Student: The target is an NADP-dependent oxidoreductase domain-containing protein from Oryza, possibly just one domain of it: MAVVVPEAVLRHGDARPMPAVGMGVAEYPSTPERTRDAVLAALEVGFRHFDTASLYRTEAPLGEAIAEATRRGLLASREEAFVTTKLWCSRPSGKAYGTNLQMEYVDLYLIHWPISVKPGPMVFPVKKEDVVPFDFGGVWRAMEECHRVGLAKAIGVSNFTTKHLDKQLAVATILPAVNQVN

The starting design is a 67-residue minibinder: MTREEMIEAFREFLEILVEHFDDELNMEEFIGGYRAVFRLKPGEEYGTLTIYRDNEEIARFRVRRPR

Predicted starting complex, target first:
Amino acid sequence: MAVVVPEAVLRHGDARPMPAVGMGVAEYPSTPERTRDAVLAALEVGFRHFDTASLYRTEAPLGEAIAEATRRGLLASREEAFVTTKLWCSRPSGKAYGTNLQMEYVDLYLIHWPISVKPGPMVFPVKKEDVVPFDFGGVWRAMEECHRVGLAKAIGVSNFTTKHLDKQLAVATILPAVNQVN
Amino acid sequence: MTREEMIEAFREFLEILVEHFDDELNMEEFIGGYRAVFRLKPGEEYGTLTIYRDNEEIARFRVRRPR
Repeated sequence: MAVVVPEAVLRHGDARPMPAVGMGVAEYPSTPERTRDAVLAALEVGFRHFDTASLYRTEAPLGEAIAEATRRGLLASREEAFVTTKLWCSRPSGKAYGTNLQMEYVDLYLIHWPISVKPGPMVFPVKKEDVVPFDFGGVWRAMEECHRVGLAKAIGVSNFTTKHLDKQLAVATILPAVNQVN
Repeated sequence: MTREEMIEAFREFLEILVEHFDDELNMEEFIGGYRAVFRLKPGEEYGTLTIYRDNEEIARFRVRRPR
């Protein structure tokens, strides 16, 4: 018997409607194997929206779980899942970004925080001396490139204040689909 | 990282937030098995941080906002 999950249509971008009920894939200190198994269990009970980030180091096991679910026929195809991930603040602007999901695309790609640091390891803690002014234009152009080349069906922001949104909207060609707060 | 190291990392992140955000912020983040809740409000002297492990508060900090 199929369970119908409510969905939200994102105002911008090309993503399918977003399932309103999602699973955050940020548990630590889980192993990759435990993370993959938790995602598979969630798929079995009907979750179709998964929210990860490069910071959480759960992109790879999430991708593995979705690939496995597709092989098993638990998902008819990749398109049945809605996957959100987030850009870490040490990534340089000006290039399309990649993920460790091992997927052709994500449904929603977000700037994790409106914070930039010097290029370097994608790790927490963020050191205060490494923080630089956030490049609203440069980072967003890279996100728009991810959308243009098909790596992200929709792009957005996370943890932006109203003042951050004003600055972002002033330079955006593609408007952010969401401002996600956890 | 040890618990103490992670707590210090979150506290330092609060220092970054109070220097770089000048309006209201409510942010919740999950890193290393900890849940950190950051709160900043315009006009308040301090930004605040509460850290949870297994749904129990284990630390709380305030950092003075810049003038």

How does it sit?

Tutor: Its first helix lies along the target's loop residues Trp113, Ile115, Phe124, Pro125 and Val126. The following loop meets target Thr161, Lys163 and His164, and the first strand reaches target Leu55, Tyr56 and His112. All structures and outcomes here are computed, with no experiment to confirm them.

Student: True or false: p.Phe13Trp in the binder is predicted to impair recognition of the target.

Tutor: False; predicted recognition improves greatly, making this the running best. In the helix, Phe13 touches target Trp113, Ile115, Phe124 and Val126. Tryptophan gives up Val126 but reaches Trp88, so its larger ring probably fills this hydrophobic patch more fully.

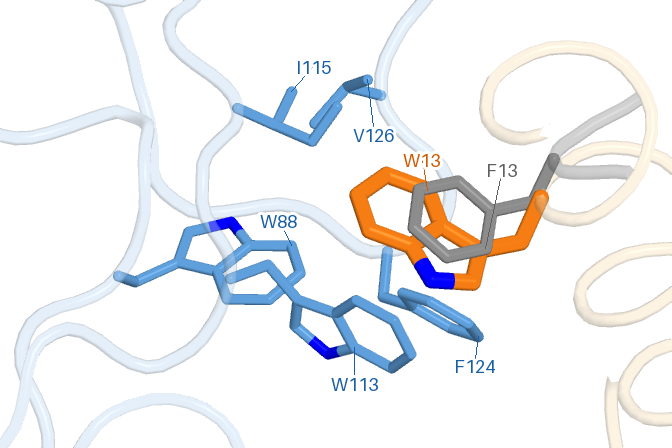
The p.Phe13Trp site with target Trp88, Trp113, Ile115, Phe124 and Val126; close-ups show old side chains in gray, new ones in orange and target residues in blue. These views use one predicted model apiece and draw its polar contacts as dashes; the description keeps to bonds found in a majority of the models.

Student: What's the predicted binding outcome of adding p.Phe21Tyr + p.Ile31Val?

Tutor: An improvement, and both carry forward. In the loop, Tyr21 keeps the ring's contacts with target Trp113, Pro114, Thr161 and His164, and adds a hydrogen bond to the Asn159 backbone. On the strand, Val31 trades target Tyr56 for Leu55 while keeping Phe124. The new bond plausibly helps, though this pair cannot apportion credit.

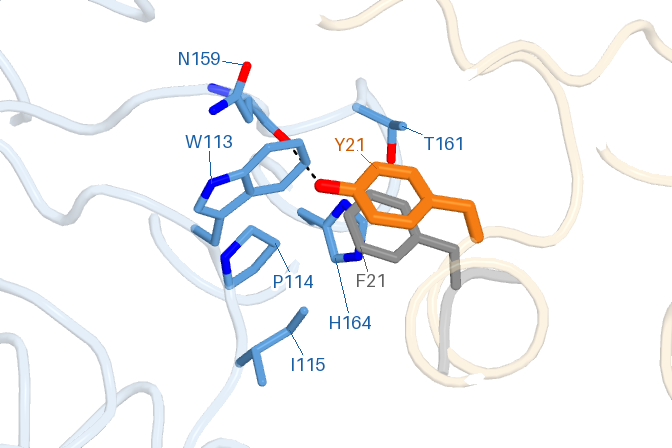
The p.Phe21Tyr site with target Trp113, Pro114, Asn159, Thr161 and His164.

Student: Suppose p.Trp13Phe + p.Ile16Leu were present. Would we expect a poorer binder?

Tutor: Yes, a poorer one, so the running best stands. Phe13 gains target Phe124 but loses Trp88 and Cys89, while Leu16, a helical turn away, loses target Ile115 and Val131. Both changes may loosen the hydrophobic packing.

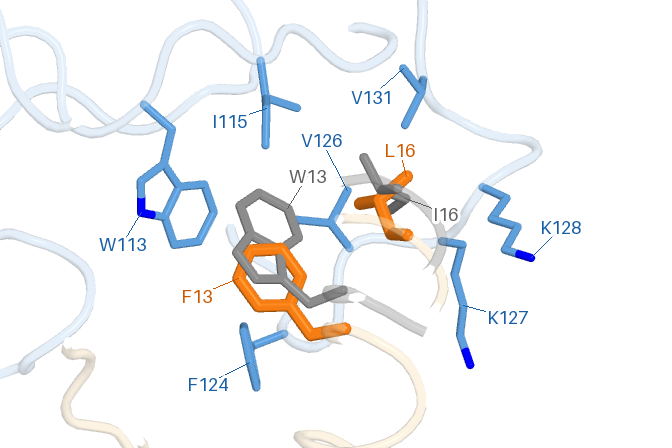
The p.Trp13Phe + p.Ile16Leu sites with target Trp113, Ile115, Phe124, Val126, Lys128 and Val131.

Student: Would it be true to say p.Glu12Phe + p.Met27Ala impairs predicted recognition?

Tutor: No, it improves, and this variant becomes the running best. Binder Glu12 touches target Lys127 and hydrogen-bonds to the Lys128 backbone, whereas Phe12 only grazes Pro125 and Val126. On the strand, Ala27 keeps target Trp113 but loses Asn159 and Val181, and binder Leu25 now meets Trp113. A smaller side chain might let the strand settle, but the contacts offer no clear explanation.

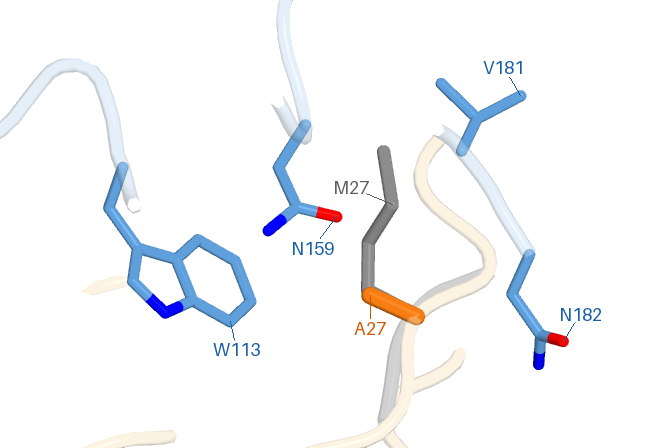
The p.Met27Ala site with target Trp113, Asn159, Val181 and Asn182.

Student: What does p.Phe12Tyr + p.Ile16Val do to predicted binding?

Tutor: It reduces it. Tyr12 makes fuller contact, meeting target Pro125, Lys127 and Lys128 and hydrogen-bonding to the Lys128 backbone. But the shorter Val16 loses target Ile115 and only brushes Val126, Lys128 and Val131, which may outweigh that gain.

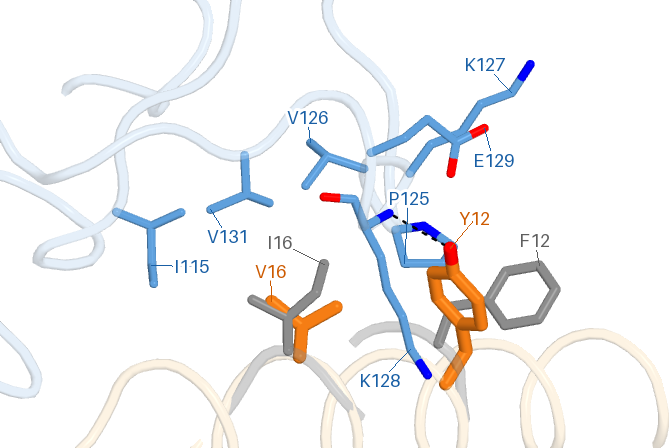
The p.Phe12Tyr + p.Ile16Val sites with target Ile115, Pro125, Val126, Lys127, Lys128 and Val131.

Student: With p.Trp13Phe + p.Glu28Ser, would the modelled binder be poorer?

Tutor: Yes, much poorer. Phe13 loses target Trp88 and Val126 while gaining Phe124. On the strand, Ser28 replaces glutamate's packing against target Asn182 with hydrogen bonds to its backbone. Both returns to Phe13 lose Trp88 and fare worse, consistent with tryptophan's value, though serine may share the blame.

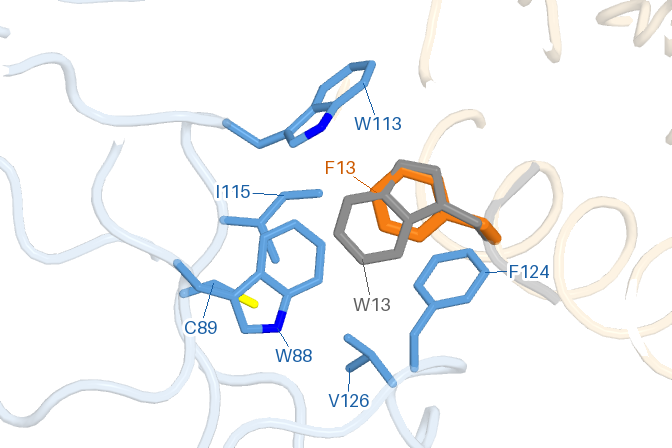
The p.Trp13Phe site with target Trp88, Cys89, Trp113, Ile115, Phe124 and Val126.

Student: My claim is that p.Tyr21Glu impairs predicted recognition. True?

Tutor: True, and severely. Binder Tyr21 nestles among target Trp113, Pro114, Thr161 and His164 and bonds to the Asn159 backbone. Glutamate finds no lasting contact, and the binder adopts a different pose. That suggests the ring is an anchor that a flexible, charged side chain cannot replace.

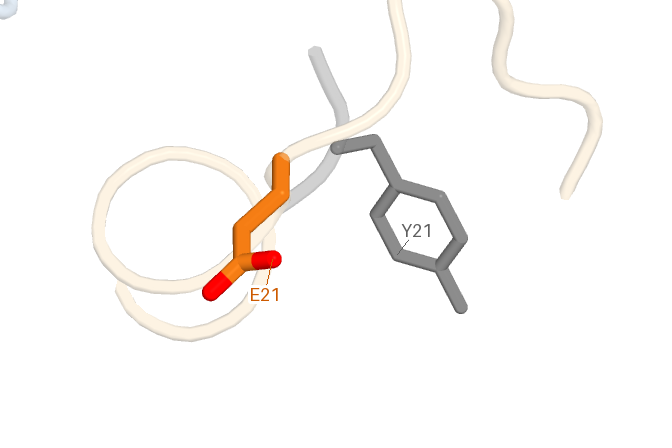
The p.Tyr21Glu site with the old binder laid onto the new pose and no target residue close enough to draw.

Student: What outcome is expected for p.Phe12Tyr + p.Leu25Phe?

Tutor: A reduction in predicted binding. Tyr12 rests on target Pro125, which phenylalanine only skims, but Phe25 loses leucine's contact with target Trp113. The rigid ring may fit this strand position poorly, although tyrosine's effect is not separated out.

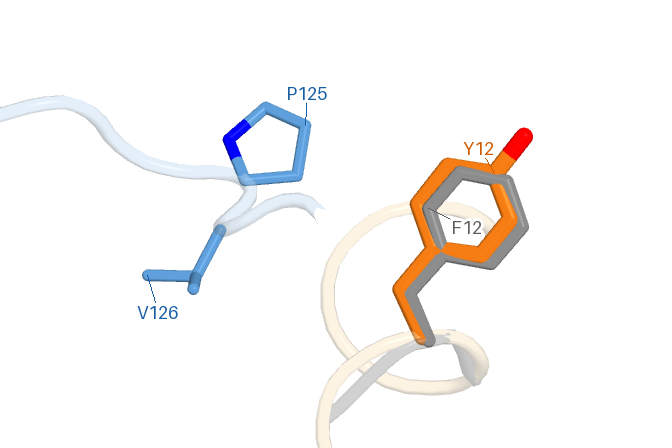
The p.Phe12Tyr site with target Pro125 and Val126.

Student: Suppose it carried p.Phe10Leu + p.Ile16Glu. Would predicted binding suffer?

Tutor: Yes, greatly. In the helix, Leu10 still meets target Phe124, but Glu16 keeps only Val131, losing Ile115, Val126 and Lys128. Binder Glu19 also loses its salt bridge to target Lys128. A charge is probably ill suited to the largely nonpolar surface that isoleucine covers.

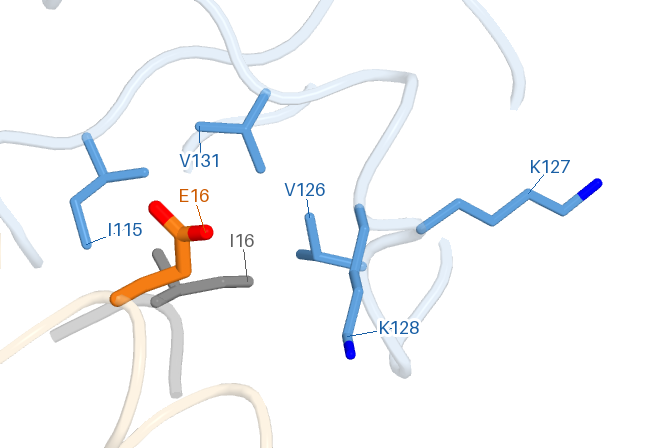
The p.Ile16Glu site with target Ile115, Val126, Lys127, Lys128 and Val131.

Student: True or false: p.Glu28His would impair modelled recognition.

Tutor: True, by a wide margin. Binder Glu28 lies against target Asn182, while histidine holds no stable contact and the pose shifts. Glutamate may help position the strand, though that contact hardly explains so large a drop.

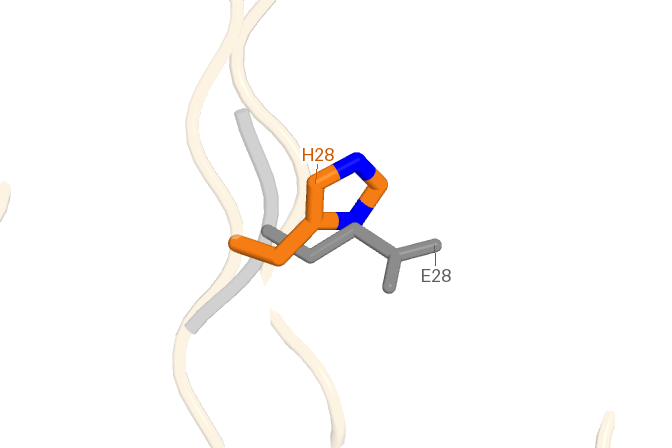
The p.Glu28His site with the old binder laid onto the new pose and no target residue near enough to appear.

Student: What's the predicted outcome of p.Val31Ile?

Tutor: Weaker binding. Valine touches target Leu55 and Phe124, whereas isoleucine meets target Tyr28 and Tyr56 instead. Binder Tyr21 also loses target Trp113, and binder Asp22 its salt bridge to Lys163. The extra carbon seems to disturb the fit, and this lone reversal supports valine's contribution.

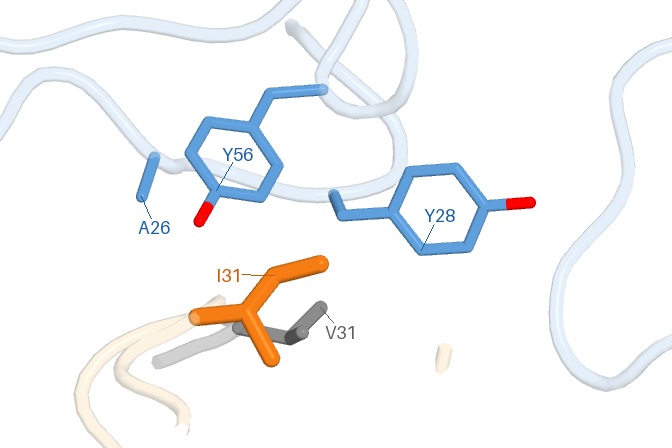
The p.Val31Ile site with target Ala26, Tyr28 and Tyr56, the old binder laid onto the new pose.

Student: If p.Ile16Val + p.Ala27Lys were present, would we expect a poorer binder?

Tutor: Yes, a poorer one. This time Val16 retains isoleucine's partners, and Lys27 adds target Asn159 to Trp113, though binder Tyr21 loses target Pro114. A long, charged side chain may crowd the strand, but the contacts leave the cause uncertain.

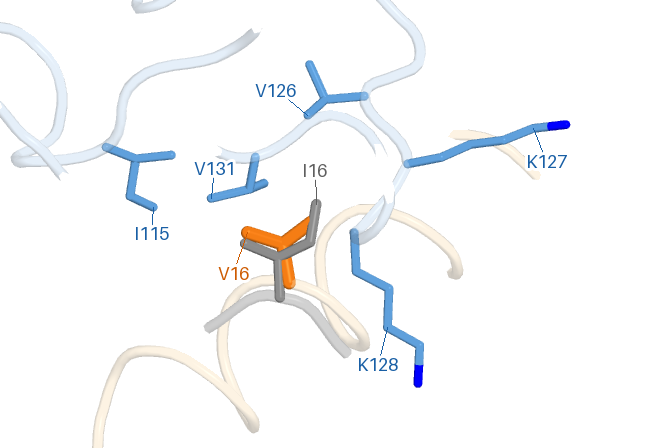
The p.Ile16Val site with target Ile115, Val126, Lys127, Lys128 and Val131.

Student: Is it true that p.Phe12Leu impairs predicted recognition?

Tutor: No, it stays steady, and the running best keeps Phe12. Phenylalanine grazes target Pro125 and Val126, and leucine grazes just Val126. With so little contact, the ring seems dispensable.

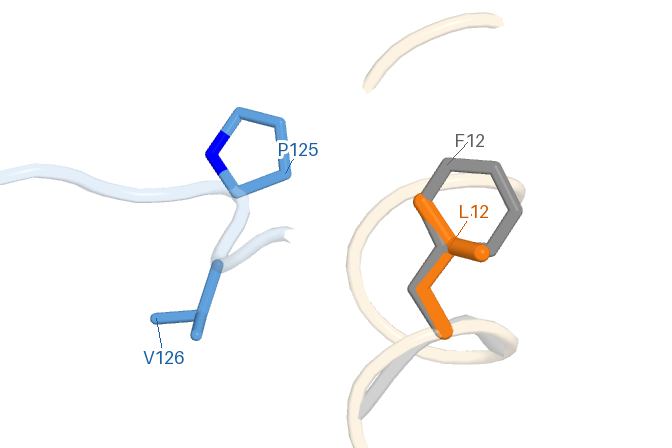
The p.Phe12Leu site with target Pro125 and Val126.

Student: How does p.Met1Arg affect predicted binding?

Tutor: There is no meaningful shift, so Met1 stays. At the binder's tip, methionine's contact with target Pro125 gives way to a hydrogen bond from arginine to the Phe124 backbone. The chain end probably accommodates either.

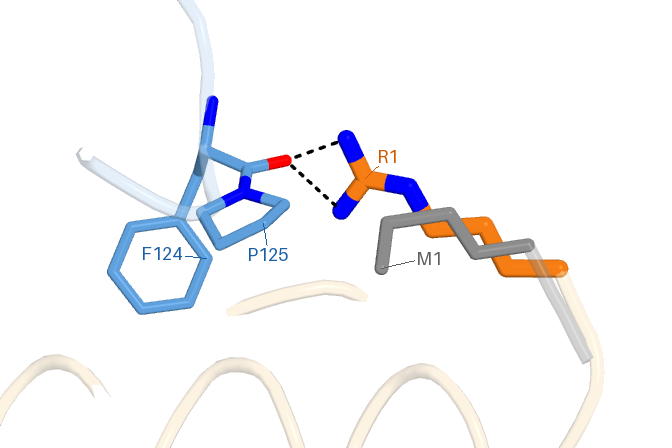
The p.Met1Arg site with target Phe124 and Pro125.

Student: Suppose we had p.Ala9Thr + p.Glu19Arg. Would the modelled binder be poorer?

Tutor: Yes, far poorer. Both sit in the helix. Thr9 keeps target Phe124 and Pro125, but Arg19 forfeits the salt bridge to target Lys128, and binder Ile16 loses Val126 and Lys128. Arginine may repel the lysine, while branched threonine may nudge the helix away.

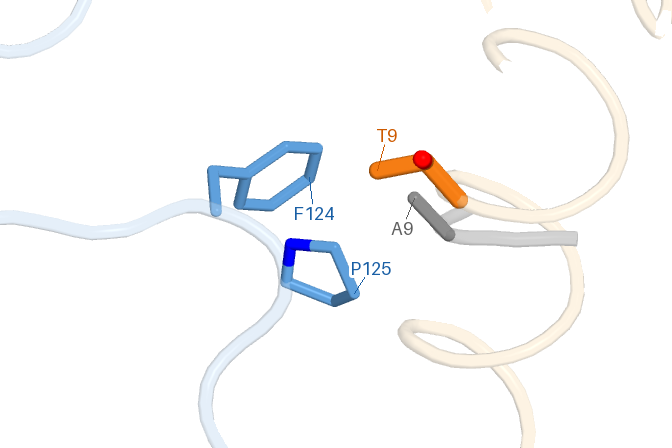
The p.Ala9Thr site with target Phe124 and Pro125.

Student: True or false: p.Phe30Leu is expected to impair recognition.

Tutor: True, and the predicted loss is large. On the strand, Phe30 touches target Ala26 and Tyr56, while leucine keeps only Ala26. As this mutation comes alone, it suggests that aromatic packing against Tyr56 matters.

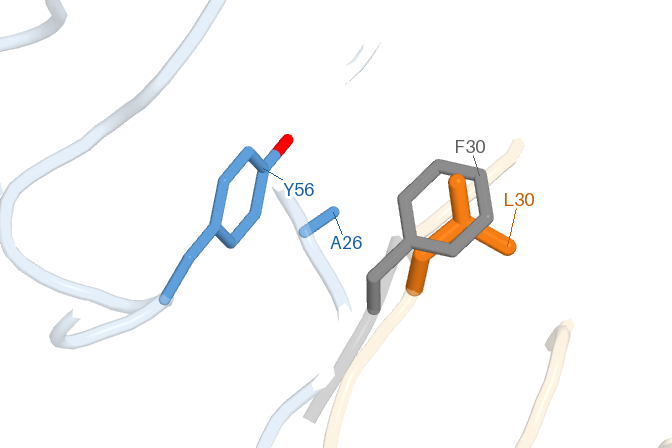
The p.Phe30Leu site with target Ala26 and Tyr56.

Student: What's the computed binding outcome of p.Ala9Val + p.Glu19Trp?

Tutor: A large reduction. Val9 still meets target Phe124 and Pro125, but Trp19 merely brushes Lys128 and cannot form a salt bridge. Both variants at these positions remove the acid and put a branched residue at position 9, so either change could be responsible.

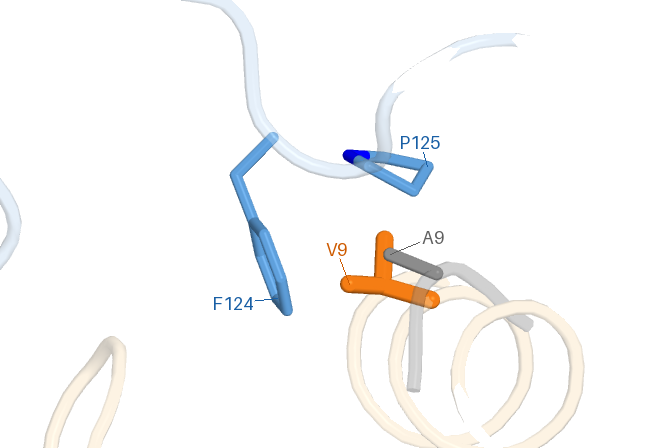
The p.Ala9Val site with target Phe124 and Pro125.

Student: Would p.Phe10His + p.Leu25Val make a poorer binder in the predictions?

Tutor: Yes, a much poorer one. His10 remains against target Phe124 but is more polar than phenylalanine. The shorter Val25 loses target Trp113, as does binder Tyr21. Weaker hydrophobic packing at either site could account for it.

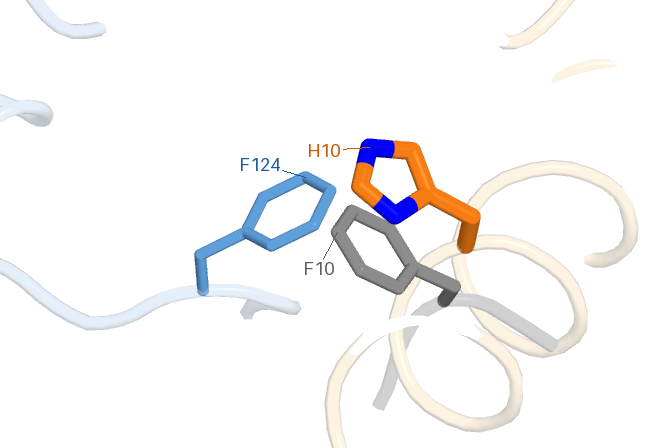
The p.Phe10His site with target Phe124.

Student: Which design comes out best overall?

Tutor: The one carrying p.Glu12Phe + p.Phe13Trp + p.Phe21Tyr + p.Met27Ala + p.Ile31Val. It is predicted to bind far better than the start, with a confidently modelled interface: MTREEMIEAFRFWLEILVEHYDDELNAEEFVGGYRAVFRLKPGEEYGTLTIYRDNEEIARFRVRRPR

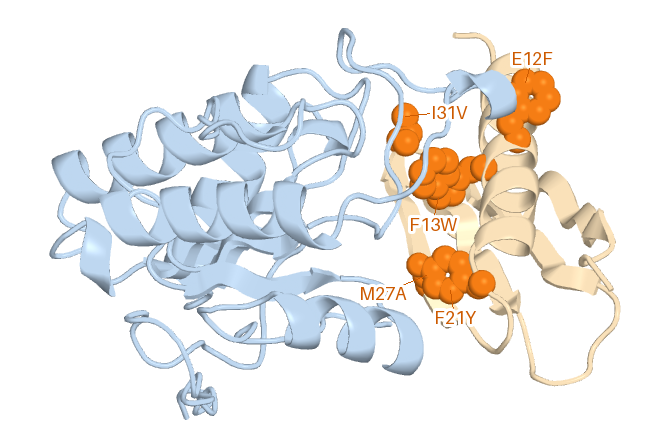
The whole final complex, with the target in pale blue, the binder in pale orange and side chains that differ from the start as orange spheres.

Student: So what does this target want from a binder?

Tutor: The predictions favor aromatic anchors: binder Trp13 against target Trp88, Trp113 and Ile115; binder Tyr21 beside target Pro114 and His164, bonding to the Asn159 backbone; and binder Phe30 against target Tyr56. They also favor compact Val31 between target Leu55 and Phe124, and Glu28 beside target Asn182.

Evidence from paired mutations is less certain, but it points to hydrophobic Phe10, Ile16 and Leu25, small alanines at binder positions 9 and 27, and acidic Glu19 facing target Lys128. Binder position 1 tolerates arginine and position 12 leucine.

The predictions argue against shrinking the aromatic anchors, putting an acid at position 16 or 21, enlarging Val31, or replacing Glu19 or Glu28. Extra contacts alone are no guarantee of better predicted binding, since several variants gain them and still fare worse.